# Substitutions in a minibinder directed at ribonuclease VapC

The target was ribonuclease VapC from Actinomycetes.

Target sequence: MKGVLHTSVVIAPSVSPLPGELAISAATFAELHFGVLVARDDRTRAARLRRLTALERRFDPLPVDDAVAASYGQLTAAVARTGRQPRARTMDLLIAATAHAHDARLYTRNARDLVGIEDLVEVVPVVSEKRG

Starting minibinder sequence: SEEEEEEILERLFPIIEPWPESVALPFLSLLKRLAGGGNDDEDAEGEREAEELVERLWRRWRRRR

This is the structural model for those sequences.
Amino acid sequence: MKGVLHTSVVIAPSVSPLPGELAISAATFAELHFGVLVARDDRTRAARLRRLTALERRFDPLPVDDAVAASYGQLTAAVARTGRQPRARTMDLLIAATAHAHDARLYTRNARDLVGIEDLVEVVPVVSEKRG
Amino acid sequence: SEEEEEEILERLFPIIEPWPESVALPFLSLLKRLAGGGNDDEDAEGEREAEELVERLWRRWRRRR
């Protein structure tokens, strides 16, 4: 059983253990690198870099290859059919496309941002214990 | 600093360099939108710097083409 972690799960302060073989998309790593690059102050940059480094030690990224690109096309078309703008959800759809291409479920804290693709990707909501 | 920014940019580029164009272009467009759409008025200089970094990333990615 494979599960891809949405960025919202990766950055969560505490998350219960999730079943299956867990993976992270290269799209999430690209997003996290950009967050370090554009951090507004040294404290924020340092915190983001520490998190990114820890994740790089735990996970080898799933590549964004031709299969992911094909899945992305399917998912954007599905979102567009609901009348929503796929461009408003670019990162969500790239990460979901990684899951779709690998026959993996998608673990996310923001399942409502993925309306329109439920028939293509098993979206599993993740509950955080964080109260703050 | 520009040196720290260049080092991080050098880490980001290899990640996206092998991506198919049909996903790389939407991602780069998103980054450009995020860099230019800051919510904080006192960060006008920071927004310009972020836009320049994204533009450097676009140029490097395009050279691979």
């Amino acid at each position: 059983m494979k599960g891809v972690l949405h960025t919202s799960v990766v950055i969560a302060p505490s998350v219960s253990p999730l079943p299956g073989e867990l993976a992270i998309s290269a799209a999430t790593f690209a997003e996290l690198h950009f967050g370090v690059l554009v951090a507004r102050d040294d404290r924020t940059r340092a915190a983001r870099l520490r998190r990114l480094t820890a994740l790089e030690r735990r996970f080898d990224p799933l590549p964004v290859d031709d299969a992911v690109a094909a899945s992305y096309g399917q998912l954007t078309a599905a979102v567009a059919r609901t009348g929503r703008q796929p461009r408003a959800r670019t990162m969500d759809l790239l990460i979901a496309a990684t899951a779709h291409a690998h026959d993996a479920r998608l673990y996310t804290r923001n399942a409502r941002d993925l309306v329109g693709i439920e028939d293509l990707v098993e979206v599993v909501p993740v509950v955080s214990e964080k109260r703050g | 600093s520009e040196e720290e920014e260049e080092e991080i940019l050098e880490r980001l580029f290899p990640i996206i360099e092998p991506w198919p164009e049909s996903v790389a272009l939407p991602f780069l467009s998103l980054l450009k939108r995020l860099a230019g759409g800051g919510n904080d008025d006192e960060d006008a200089e920071g927004e310009r710097e972020a836009e320049e970094l994204v533009e450097r990333l676009w140029r490097r990615w395009r050279r691979r083409r």

All structures and binding outcomes reported here were computed, and none was measured experimentally.

## P18V, F27W, L30I and V54N

In the starting design, the initial template, binder Pro18 grazed target Val64. Binder Phe27 packed against target Ala30, Met91 and Leu94, Leu30 against Thr90 and Met91, and Val54 against Phe34. In this mutant, the predicted interaction was greatly weakened. No reliable pose emerged, although an oversized tryptophan or a polar asparagine may have disrupted hydrophobic packing.

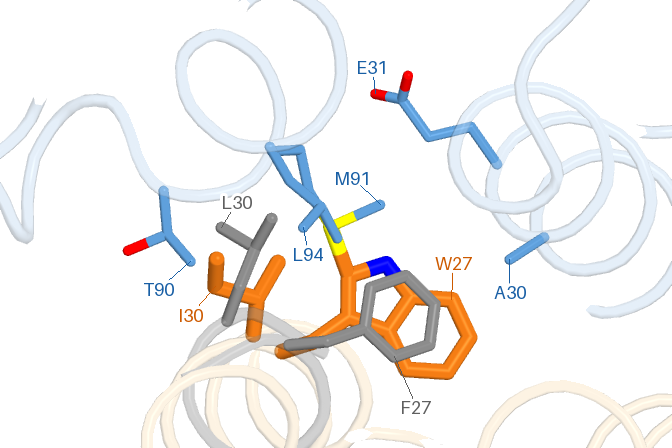
F27W and L30I near target Ala30, Thr90, Met91 and Leu94, with old side chains gray, new ones orange and target residues blue. Only one of the repeated predictions is pictured each time, with dashes for its possible hydrogen bonds; the text counts only contacts that most of the models share.

## F27M and L30E

Binder Phe27 and Leu30, both in helix 2, shared contact with target Met91. Here the substitutions lowered predicted binding. Met27 lost target Ala30, Glu30 touched only Thr90, and binder Arg33 lost its hydrogen bond to the target Arg87 backbone. Reduced hydrophobic contact was a plausible cause, but neither substitution was isolated.

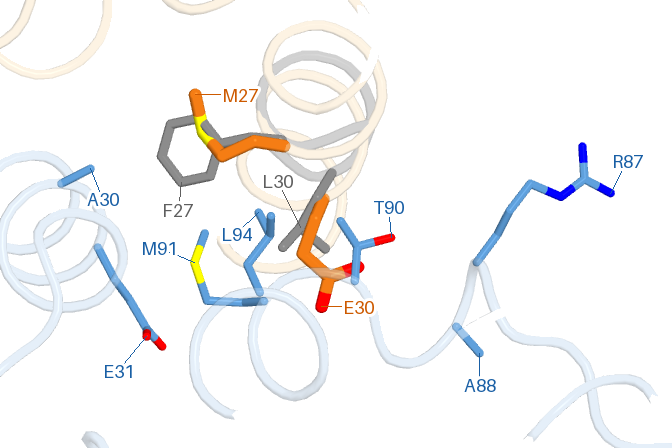
F27M and L30E near target Ala30, Thr90, Met91 and Leu94.

## E5I, P20K, S22Y and L30T

Binder Glu5 lay against target Leu37, the loop residue Pro20 against Asp65, Asp66 and Ala69, and Leu30 against Thr90 and Met91. Binder Ser22 skimmed target Ala69 and Tyr72. Predicted binding deteriorated sharply relative to the template. The mutant could not be placed reliably, perhaps because losing proline loosened the loop or tyrosine crowded the interface.

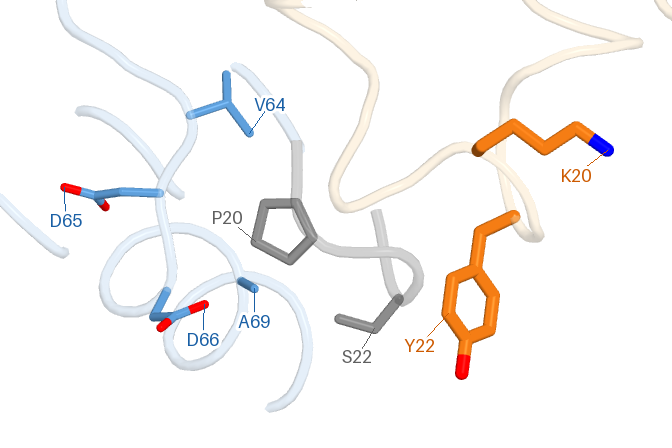
P20K and S22Y, with the mutant superimposed on the template's pose, near target Val64, Asp65, Asp66 and Ala69.

## E5S

Binder Glu5, in helix 1, rested on target Leu37. Relative to the template, predicted affinity was raised, and the mutant became the new template. Ser5 made only marginal contact with that leucine, so the benefit may have come from removing a charge beside a hydrophobic side chain.

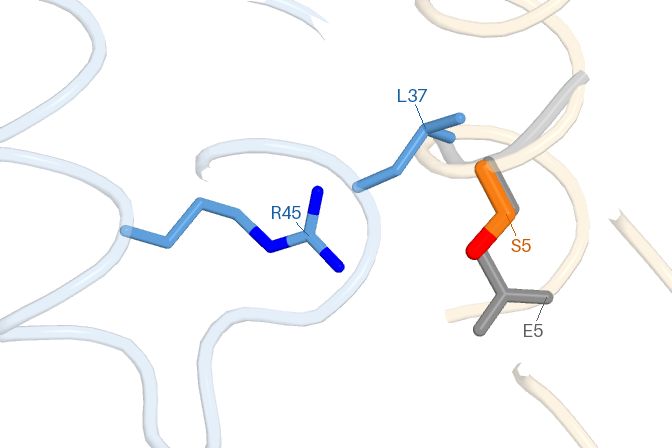
E5S near target Leu37 and Arg45.

## L30E, R33E, G38M and R64A

Binder Leu30 packed against target Thr90 and Met91. Binder Arg33 hydrogen-bonded to the backbone of target Arg87 but lay close to its positive charge, while binder Gly38 and Arg64 had no stable contacts. Modelled binding was improved, and all four substitutions were carried forward.

Glu30 packed against target Arg89 and Thr90 and hydrogen-bonded to the backbone of Thr90 and Met91. Binder Met38 reached target Val38, while Glu33 and Ala64 made no lasting contact. Backbone recognition, added packing and relief of repulsion could each have contributed. Because L30E had also accompanied F27M in a poorer mutant, its value may have depended on its neighbors.

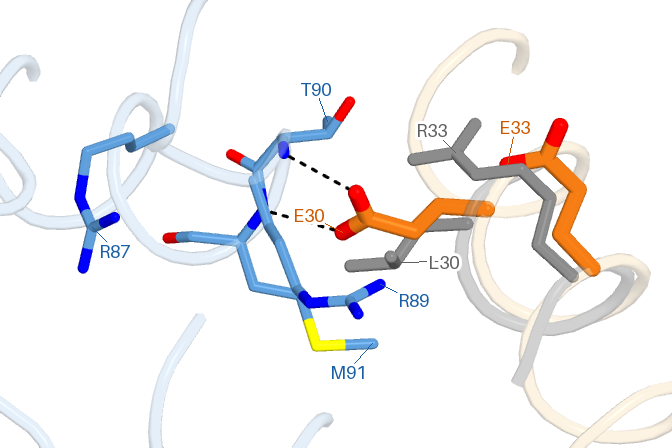
L30E and R33E near target Arg87, Arg89, Thr90 and Met91.

## S5A, V23A, F27M and D40E

Binder Ser5 brushed target Leu37, Val23 packed against Ala69, Tyr72 and Leu94, and Phe27 against Ala30, Met91 and Leu94. Binder Asp40 formed a salt bridge with target Arg40. With these substitutions, engagement was predicted to be impaired. Ala5 and Met27 kept their predecessors' partners, Ala23 made only glancing contacts, and Glu40 lost the salt bridge. That loss, or the missing aromatic ring at position 27, may have been responsible.

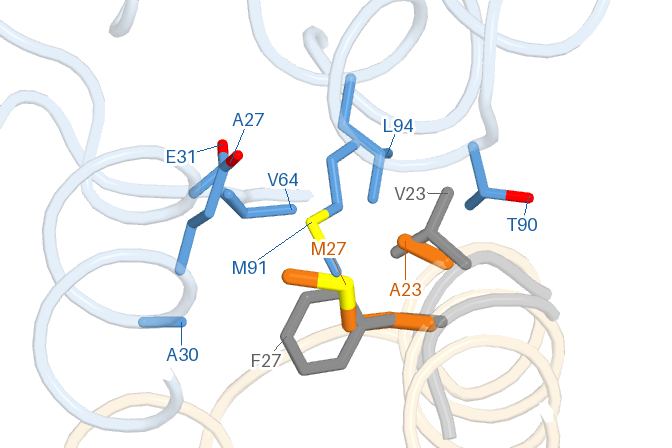
F27M and V23A near target Ala30, Val64, Met91 and Leu94.

## I8M, I15Y, E30D and M38Q

Binder Ile8 contacted target Val36 and Leu37, and Ile15 contacted Ala26, Phe29, Ala30 and His33. Binder Glu30 bound the target backbone at Thr90 and Met91, and Met38 lay on Val38. The modelled interaction was severely weakened.

Met8 retained its partners, but Tyr15 gave up both target alanines while gaining a hydrogen bond to Glu56. The shorter Asp30 bonded to target Thr90 but no longer to Met91, and Gln38 lost contact. The new polar bonds apparently did not compensate for these losses.

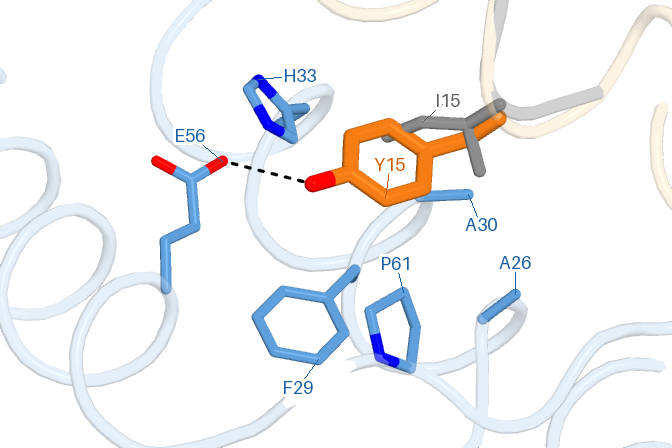
I15Y near target Ala26, Phe29, Ala30, His33 and Glu56.

## P18D, K32M, G36R and R63A

Binder Pro18 lightly touched target Val64, whereas binder Lys32, Gly36 and Arg63 had no persistent contacts. Here the substitutions raised predicted binding and entered the template. None of the new residues steadily touched the target, so contacts did not explain the gain. Replacing glycine may have stabilized helix 2.

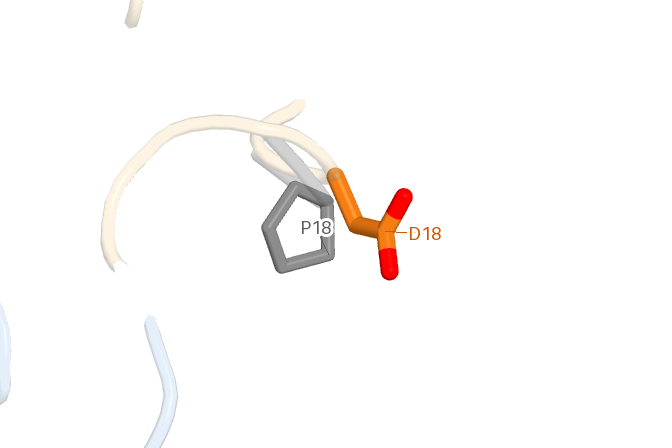
P18D, with no target residue close enough to be drawn.

## I8L, L12V, E30P and A50E

Binder Ile8 packed against target Val36 and Leu37, and Leu12 against Ala30 and His33. Binder Glu30 hydrogen-bonded to the target backbone, and Ala50 grazed Val38. Predicted binding fell far below that of the template, and no dependable pose was obtained. Among several possible causes, proline could neither form the glutamate's hydrogen bonds nor sit easily within a helix.

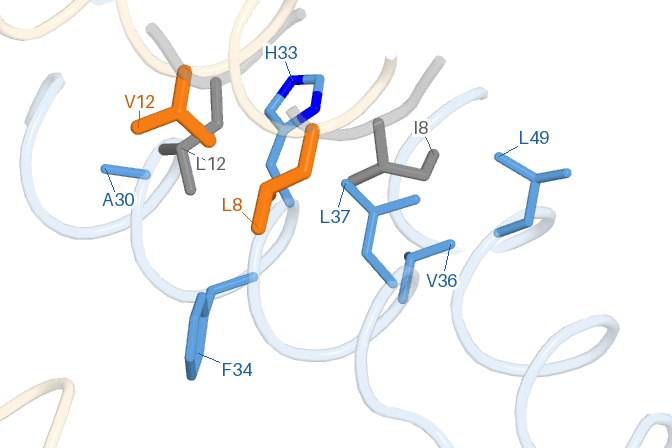
I8L and L12V near target Ala30, His33, Val36 and Leu37.

## L9F and L34R

Binder Leu9 lay against target Leu37, and binder Leu34 against target Phe34 and Met91. Computed affinity rose relative to the template, and both substitutions were retained.

Phe9 stayed on target Leu37, while Arg34 exchanged its hydrophobic contacts for a salt bridge with target Glu31, despite the nearby positive charge of target Arg89. Binder Ser5 also gained a hydrogen bond to target Arg45, Ile8 reached His33, and Leu12 reached Phe34. Charge pairing, closer seating of helix 1, or both probably accounted for the gain.

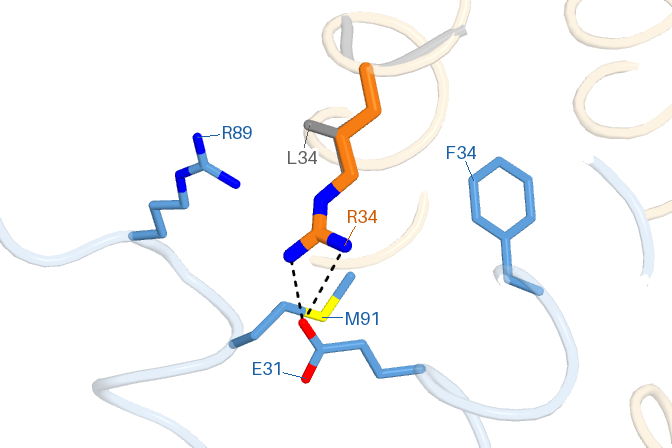
L34R near target Glu31, Phe34, Arg89 and Met91.

## E4R, V23P, E30I and R34A

Binder Glu4 skimmed target Arg45, and Val23 contacted Val64, Ala69, Tyr72 and Leu94. Binder Glu30 hydrogen-bonded to target Thr90 and Met91, and Arg34 paired with Glu31. Predicted binding was heavily impaired. Arg4 brought a like charge against target Arg45, and Pro23 lost Tyr72. Ile30 and Ala34 merely packed against target Thr90 and Phe34, respectively. Repulsion and the loss of both polar anchors probably compounded one another.

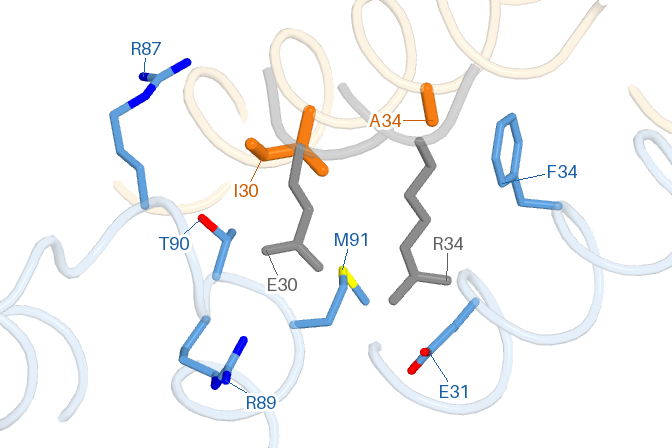
E30I and R34A near target Glu31, Phe34, Thr90 and Met91.

## F27M and R65Q

Binder Phe27 packed against target Ala30, Met91 and Leu94, while the terminal Arg65 had no stable contact. Engagement was expected to be greatly reduced. Met27 lost target Ala30, Gln65 made no lasting contact, and binder Ile8 shifted from target His33 and Val36 to Phe34. Every mutant carrying F27M had fared worse, suggesting that a rigid ring filled this site better, although the substitution was never tested alone.

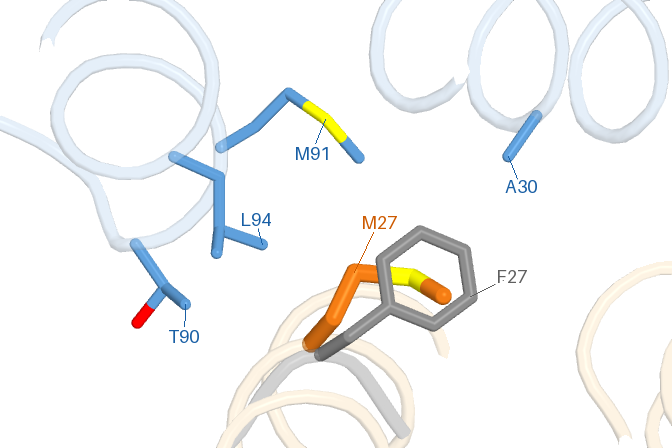
F27M near target Ala30, Thr90, Met91 and Leu94.

## V23A and E47G

Binder Val23 contacted target Val64, Ala69, Tyr72 and Leu94, whereas binder Glu47, in helix 3, had no steady partner. The predicted interaction was essentially preserved, and the template stayed unchanged. Ala23 lost Tyr72 and only brushed the others, while Gly47 remained out of contact. Full packing at position 23 therefore seemed dispensable, making V23A a less likely cause of the earlier decline.

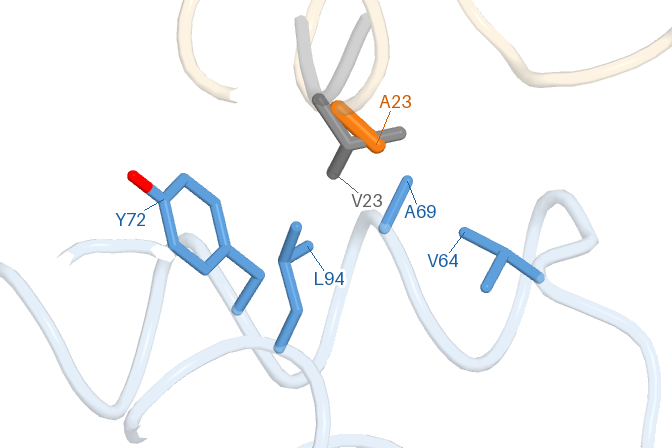
V23A near target Val64, Ala69, Tyr72 and Leu94.

## E4D, V23I, L31W and V54Y

Binder Glu4 grazed target Arg45, Val23 occupied the patch around Ala69 and Leu94, and Leu31 and Val54 both rested on Phe34. Here the substitutions drastically lowered predicted binding. No trustworthy pose was found, possibly because tryptophan and tyrosine together overcrowded target Phe34.

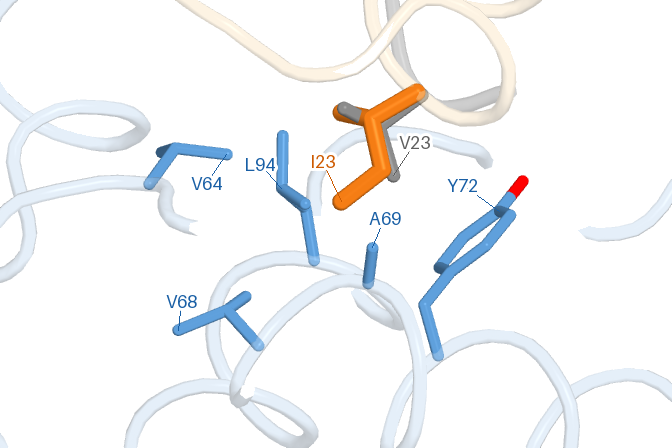
V23I near target Val64, Val68, Ala69, Tyr72 and Leu94.

## I15V

Binder Ile15, in helix 1, packed against target Ala26, Phe29, Ala30 and His33. Modelled binding declined relative to the template. Val15 kept the alanines but lost Phe29 and His33, and binder Ser5 no longer bonded to target Arg45. Valine was probably too short to span this patch.

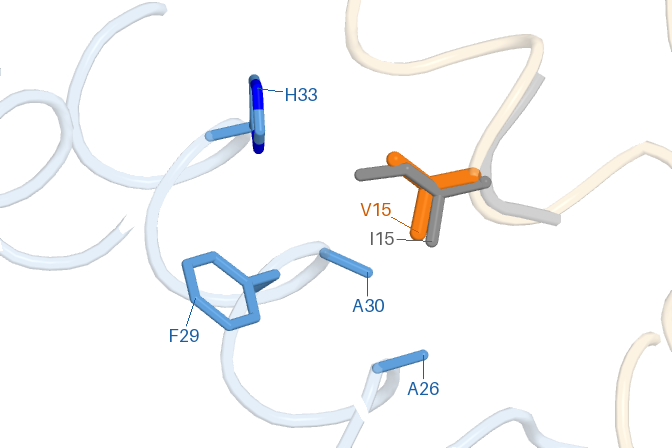
I15V near target Ala26, Phe29, Ala30 and His33.

## V54K

Binder Val54, in helix 3, packed against target Phe34. Predicted affinity was lowered dramatically. Lys54 made no stable contact, binder Ile8 lost target His33 and Val36, and Ser5 lost Arg45. A long, charged side chain at this hydrophobic site probably disturbed the seating of neighboring helices.

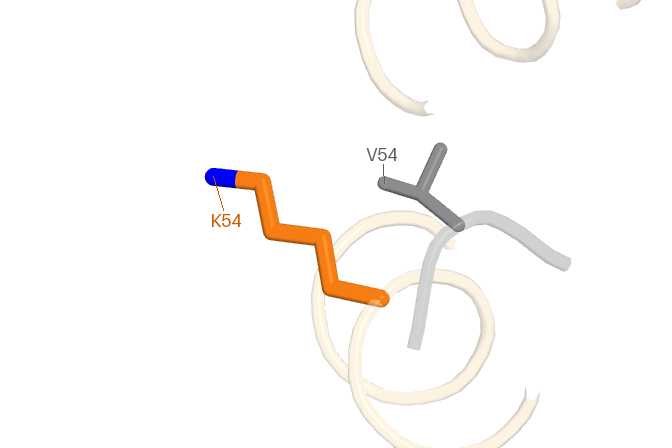
V54K, with the template superimposed on the mutant's pose and no target residue close enough to be drawn.

## The resulting design and the preferences of VapC

The best design was the template established by L9F and L34R, which also carried E5S, P18D, L30E, K32M, R33E, G36R, G38M, R63A and R64A. It had a confidently modelled interface and was predicted to bind far better than the starting design.

Final minibinder sequence: SEEESEEIFERLFPIIEDWPESVALPFLSELMERARGMNDDEDAEGEREAEELVERLWRRWRAAR

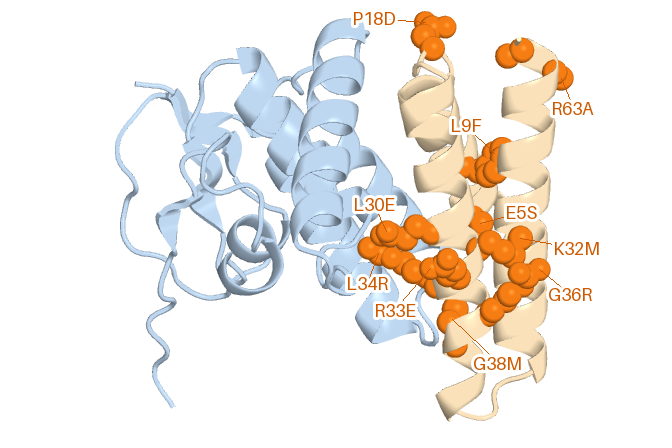
The final complex, with the target pale blue, the binder pale orange and side chains differing from the start shown as orange spheres.

The predictions favored closely fitted hydrophobic side chains along the target helix from Ala26 to Val38, supplied by binder Ile8, Phe9, Leu12, Ile15, Leu31, Met38, Leu53 and Val54. Single substitutions most directly supported isoleucine over valine at 15 and valine over lysine at 54. Binder Phe27 linked this surface to target Met91 and Leu94, while Trp19 and Pro20 covered the region around target Val64.

Around this core, the predictions favored a small, uncharged binder residue at 5, glutamate at 30 for the target Thr90 and Met91 backbone, and arginine at 34 for target Glu31, although the latter two arrived with other substitutions. Binder position 23 appeared to tolerate alanine. The predictions disfavored charge or shortened side chains in the core and, less certainly, replacement of Phe27, proline within helix 2, bulky aromatics around target Phe34, and positive charges facing target Arg45 or Arg87.